Side-chain substitutions in a minibinder against a cytochrome P460 domain

A helical cysteine, flanked by alanine and histidine, marks the binding site on the target, a cytochrome P460 domain-containing protein from Gammaproteobacteria. The site extends across strands and loops bearing both nonpolar and charged side chains. All structures and binding outcomes described here are computed, and none has been checked by experiment.

Target sequence: MFKYLVSGLLGLSISFSGMANANSYALNQVYAELVGTQGEIAFPADFQRNLVHLGTTAVMSESMRVQNLNGIYTQAAAVEAYNSTGKWPDGTLFVKDVKLVSSERLTTGLVYHQQANDVFFVMIKDTQGRFANNPHWGEGWGWAMFDATPTVNVSESRAQCQACHAPRRDNDWLYTDQYPALLK

Starting design: LTEYEEQMLKFMRQLHRYQKKRKKRLHKEAKAKGQEFGYDEKMEALLEKLQKGELNPDETQKVLKAALNYAI

The 72-residue binder meets the target through its first helix, the following loop, and the end of its third helix with a short tail. Each trial substitutes binder residues in the working design, the best one so far, and is compared with it.

Trial 1 makes M8V and R17K in the first helix, and the variant is predicted to bind more weakly. Valine keeps methionine's contact with target Ala163, but lysine does not maintain arginine's salt bridge to target Glu156. Binder Arg22 also loses its salt bridges, so poorer charge pairing may contribute.

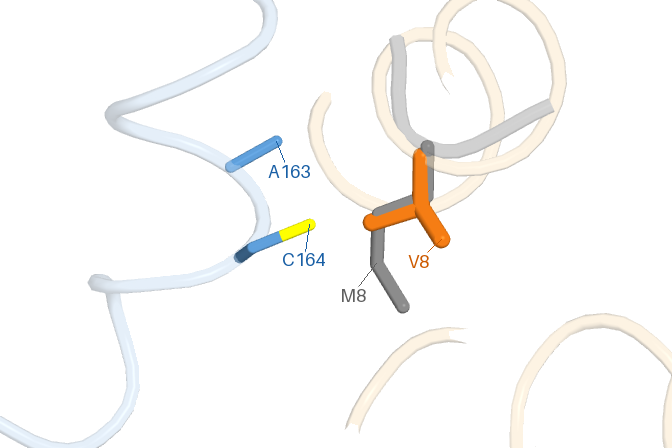
M8V beside target Ala163 and Cys164, with the old side chain gray, the new one orange and target residues blue. The close-ups each come from a single predicted structure, whose polar contacts are dashed; some don't hold up in repeat predictions, and the text doesn't count them.

With F11I and I72N, trial 2 gives weaker predicted binding. In the first helix, isoleucine still touches target Met145 and Gln160 but misses Phe121 and Cys164, which the larger phenyl ring reaches. At the binder's tip, asparagine trades a nonpolar contact with target Thr57 for a hydrogen bond to Gln178. Either loss could matter.

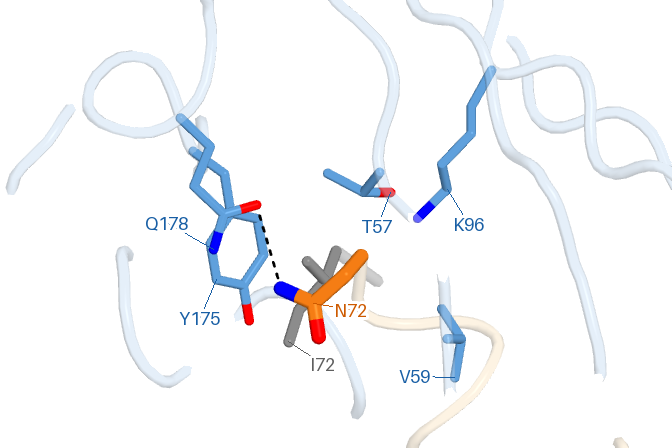
I72N with target Thr57, Lys96, Tyr175 and Gln178.

Trial 3 combines L68A and Y70D, and the result is predicted to bind far more weakly. In the working design these third-helix residues rest on the target, leucine on Cys164 and tyrosine on Val98 and Phe121. The variant cannot be placed reliably, so its contacts are unknown. Removing bulk and bringing a charge to a nonpolar surface are plausible causes.

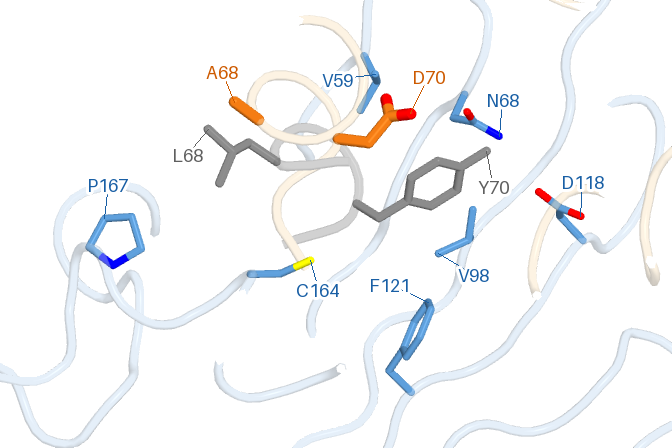
L68A and Y70D with target Val98, Phe121 and Cys164.

M8E and E36W, in trial 4, weaken predicted binding. Binder Glu8 stays against target Ala163, which offers its charge no partner. In the binder's loop, tryptophan spreads over target Arg65, Val66 and Tyr112 but cannot form glutamate's salt bridge to Arg65. The added surface apparently does not cover the combined costs.

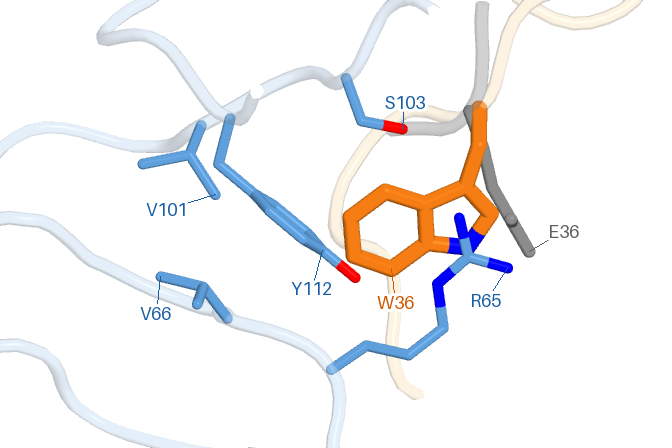
E36W with target Arg65, Val66, Ser103 and Tyr112.

Trial 5 pairs M8V with F37M and is predicted to bind more weakly. Valine again retains target Ala163. In the loop, phenylalanine lies against target Leu100 and Gln115, whereas methionine keeps only Gln115. Binder Arg22 loses its salt bridges, as in the other M8V variant, so the missing ring may be only part of the explanation.

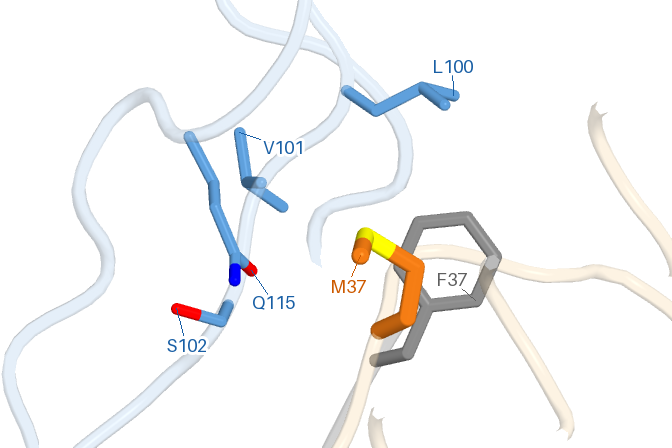
F37M with target Leu100 and Gln115.

In trial 6, M8L and Q35N yield weaker predicted binding. Leucine adds target Cys164 to the existing Ala163 contact. The shorter asparagine in the loop only grazes target Glu104, losing the hydrogen bond that glutamine makes there, which suggests that reach matters.

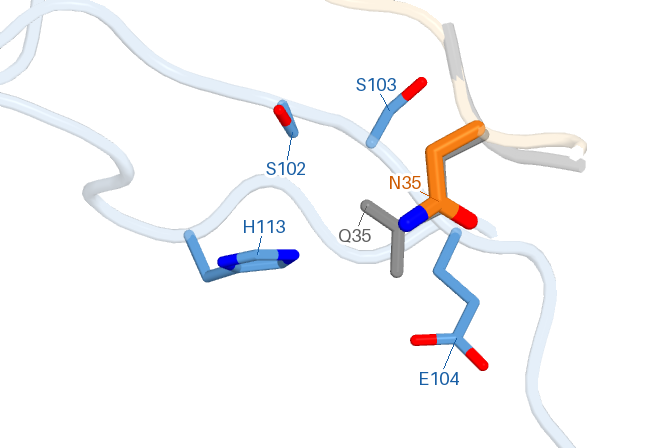
Q35N with target Ser102, Ser103 and Glu104.

Trial 7 introduces Y4D and R22K in the first helix, and the variant is predicted to bind more tightly. Aspartate keeps tyrosine's contact with target Ala163 but leaves Ala166. Lysine preserves arginine's salt bridges to target Asp118 and Asp147 and also touches Leu100, perhaps because its flexible chain suits this mixed surface. The separate contributions are unknown, and both substitutions enter the working design.

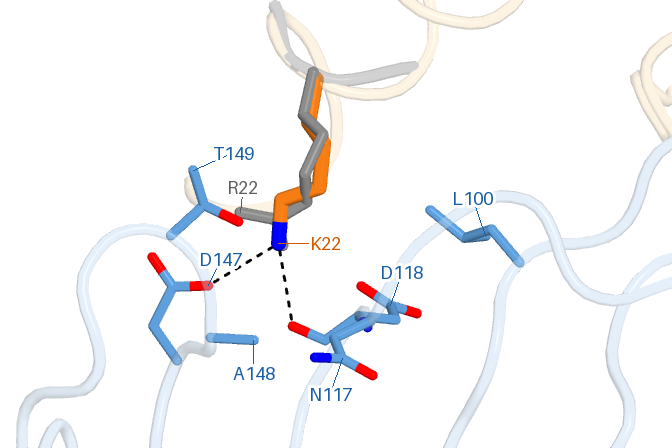
R22K with target Leu100, Asp118 and Asp147.

F11Q and Y70L follow in trial 8, with much weaker predicted binding. Glutamine touches target Gln160 in place of the Phe121, Met145 and Cys164 that phenylalanine covers. Leucine gains a backbone hydrogen bond to target Lys96 but loses tyrosine's hold on Val98 and Phe121. Removing both rings probably leaves this hydrophobic patch poorly covered.

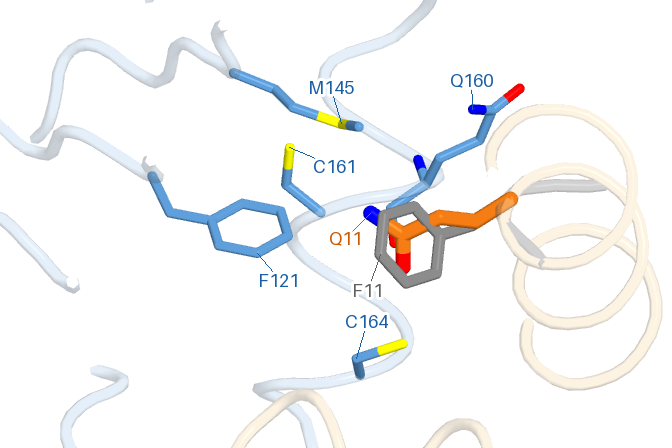
F11Q with target Phe121, Met145, Gln160 and Cys164.

Trial 9 joins K10S to Y70L and is predicted to bind more weakly. In the first helix, serine hydrogen-bonds to target Gln160, which lysine simply leans against. Leucine again misses target Val98 and Phe121. The decline is smaller than in trial 8, suggesting that F11Q costs more than K10S.

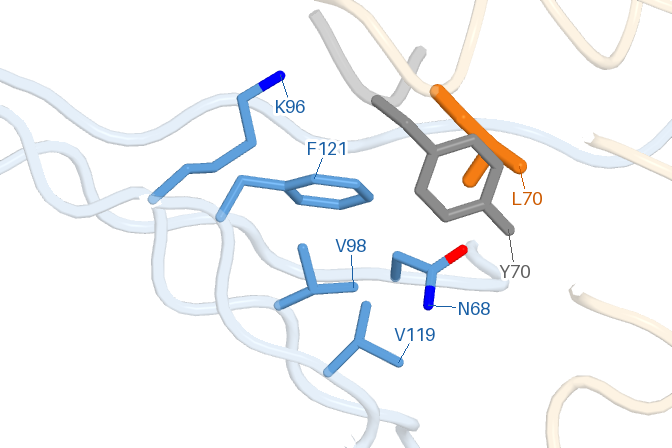
Y70L with target Lys96, Val98 and Phe121.

For Q14Y and A71Y, in trial 10, predicted binding is weaker. In the first helix, tyrosine keeps glutamine's hydrogen bond to the backbone of target Val154 and adds contact with Met145. In the tail, replacing alanine gains target Phe121 but loses Tyr175, and the large ring may fit awkwardly. Binder Arg17 also loses its salt bridge to target Glu156.

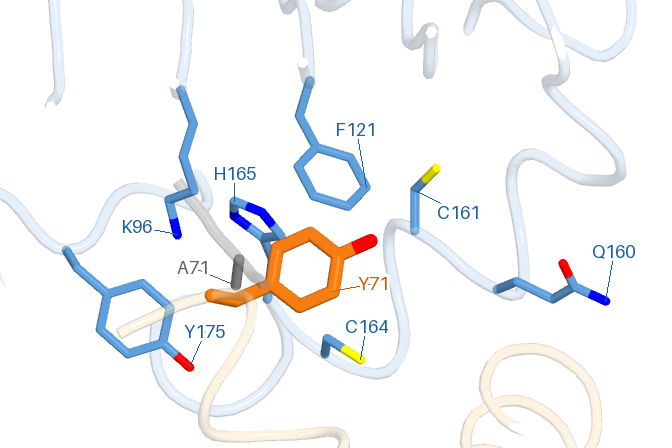
A71Y with target Phe121, Cys164, His165 and Tyr175.

Trial 11 makes Y18H and A71I, a pair predicted to bind more weakly. In the first helix, histidine retains tyrosine's contact with target Val154 but not with Asp147. Isoleucine meets the same target residues as alanine: Lys96, Cys164, His165 and Tyr175. Crowding by the branched side chain is possible, but the contacts do not settle the cause.

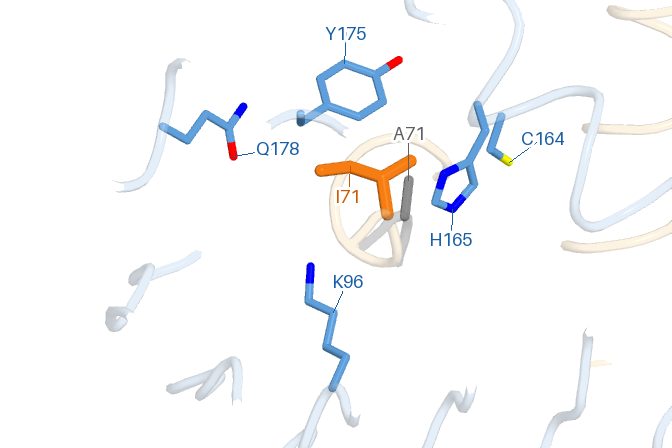
A71I with target Lys96, Cys164, His165 and Tyr175.

Y18H and Y39W, in trial 12, leave predicted binding about the same. Here histidine hydrogen-bonds to target Asp147 and stays against Val154. In the loop, where tyrosine only brushes target Arg65, tryptophan makes a backbone hydrogen bond to it and contacts Gln67. These additions bring no clear benefit, and the working design is unchanged.

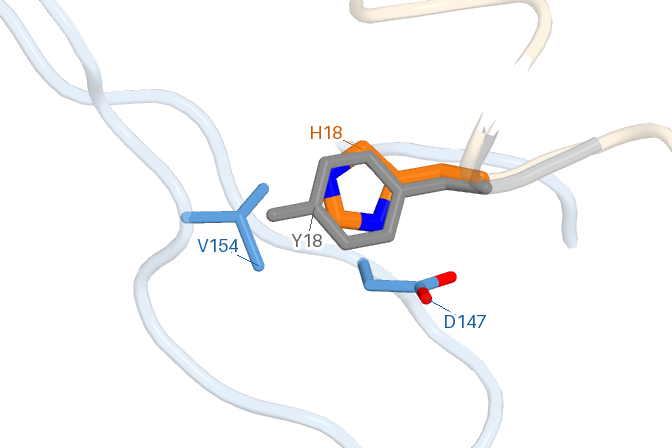
Y18H with target Asp147 and Val154.

Trial 13 carries D4F and A67F and is predicted to bind far more weakly. Beforehand, the aspartate touches target Ala163 and the third-helix alanine scarcely reaches Cys164. The variant has no dependable modeled arrangement on the target. Added bulk may disturb the seating of the helices, although no new contacts are available to confirm this.

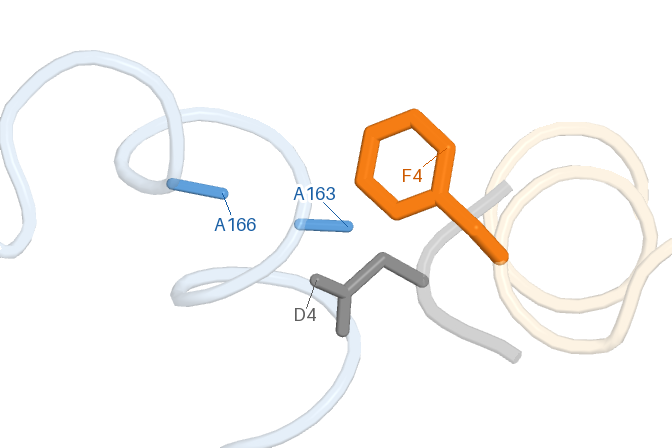
D4F with target Ala163 and Ala166.

In trial 14, F11S and D40L greatly weaken predicted binding. Serine hydrogen-bonds to the backbone of target Gln160 but gives up the ring's contacts with Phe121, Met145 and Cys164. In the loop, leucine keeps target Ser61 while losing aspartate's contact with Gln67 and its hydrogen bond to the Glu62 backbone. The result fits a need for nonpolar bulk at binder position 11, though both changes may contribute.

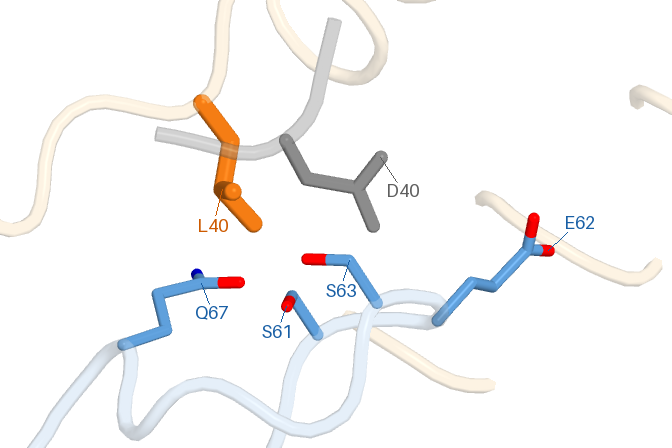
D40L with target Ser61, Glu62 and Gln67.

Trial 15 combines Q14Y with K42E and is predicted to bind more tightly. Tyrosine preserves glutamine's backbone partner, target Val154, and its contact with Glu156. In the second helix, lysine has no lasting target contact and glutamate only skims target Glu62. Binder Gln35 gains a hydrogen bond to target Ser102, but the contacts offer no clear explanation. Both substitutions are carried forward, and the outcome makes A71Y the likelier liability in trial 10.

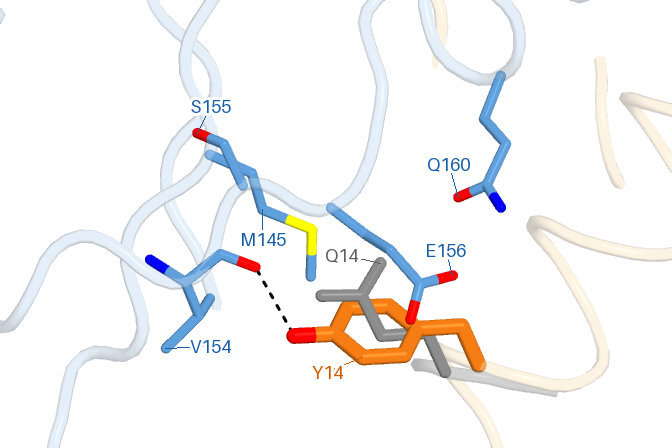
Q14Y with target Met145, Val154 and Glu156.

With D4F and E36G, trial 16 gives far weaker predicted binding. In the current working design, binder Asp4 forms a salt bridge with target Arg169, as binder Glu36 does with target Arg65. Both disappear: phenylalanine rests on target Ala166, and glycine keeps only the backbone pairing with Ser103. Lost charge pairing is a likely cause, and glycine may also loosen the loop.

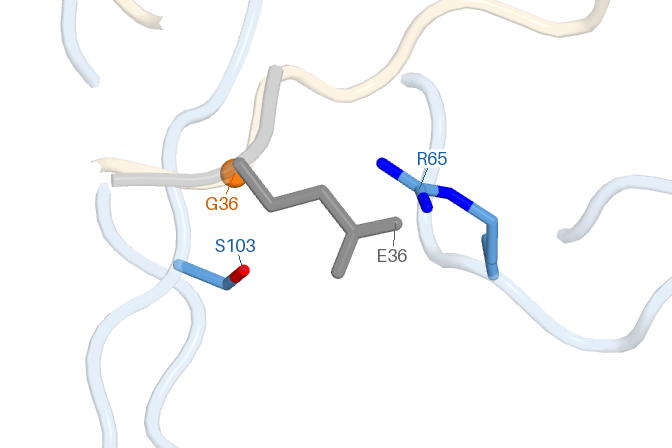
E36G with target Arg65 and Ser103.

Trial 17 places Y18R and Q19R in the first helix, and the variant is predicted to bind more tightly. Binder Arg18 turns tyrosine's contact with target Asp147 into a salt bridge while keeping Val154. Binder Arg19 replaces glutamine's hydrogen bond to target Asp118 with a salt bridge. Positive charge appears to suit this acidic patch, and both substitutions join the working design.

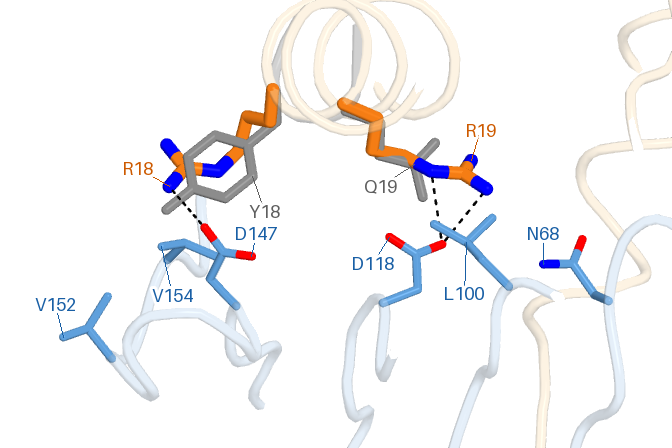
Y18R and Q19R with target Asp118, Asp147 and Val154.

R18L and K23Q, in trial 18, leave predicted binding essentially unchanged. Leucine loses the salt bridge to target Asp147 and makes only glancing contacts, while first-helix position 23 stays marginal with either side chain. Binder Phe11 and Tyr14 gain contact with target Met145. This may compensate, or the lost bridge may contribute little. Neither substitution is kept.

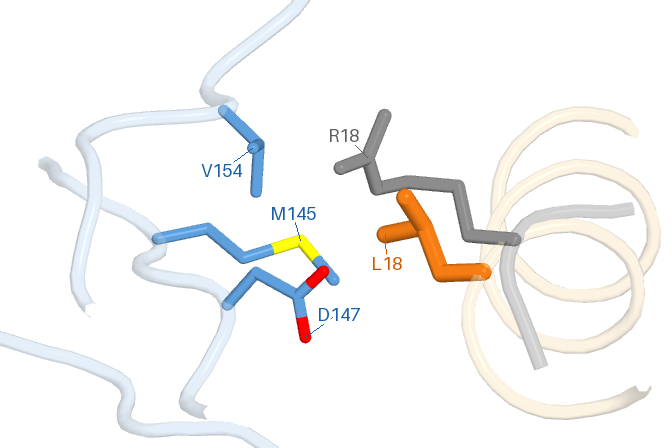
R18L with target Met145, Asp147 and Val154.

The best design is that of trial 17, carrying Y4D, Q14Y, Y18R, Q19R, R22K and K42E. It is predicted to bind far more tightly than the starting design, and its interface is modeled with confidence.

Final design: LTEDEEQMLKFMRYLHRRRKKKKKRLHKEAKAKGQEFGYDEEMEALLEKLQKGELNPDETQKVLKAALNYAI

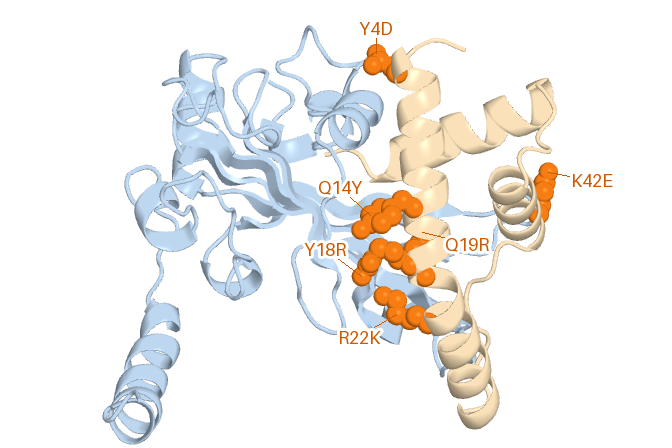
The final complex, with the target pale blue, the binder pale orange and the side chains that differ from the start as orange spheres.

The predictions favor a binder that covers the hydrophobic surface around target Phe121 and Cys164. Because substitutions come in pairs, preferences at single positions remain inferences. They point to aromatic rings at binder positions 11 and 70, leucine at 68 and a small alanine at 71. In the final model, binder Ile72 also nestles among target Phe94, Phe121, Met123 and Leu174.

Around this center, the predictions favor complementary charge. Acidic residues at binder positions 4 and 36 face target Arg169 and Arg65, and basic residues at binder positions 19 and 22 face the patch formed by target Asp118 and Asp147. Binder Arg18 suits that patch too but appears replaceable, while binder Tyr14 maintains the hydrogen bond to target Val154. In the binder's loop, the favored residues are Gln35, which reaches target Glu104, and Phe37, which covers target Leu100.

The predictions disfavor smaller or polar replacements for binder Phe11 and Tyr70, extra bulk at position 71 and possibly 67, and removal of the negative charges at positions 4 and 36. An added hydrogen bond or a larger side chain does not by itself ensure tighter predicted binding.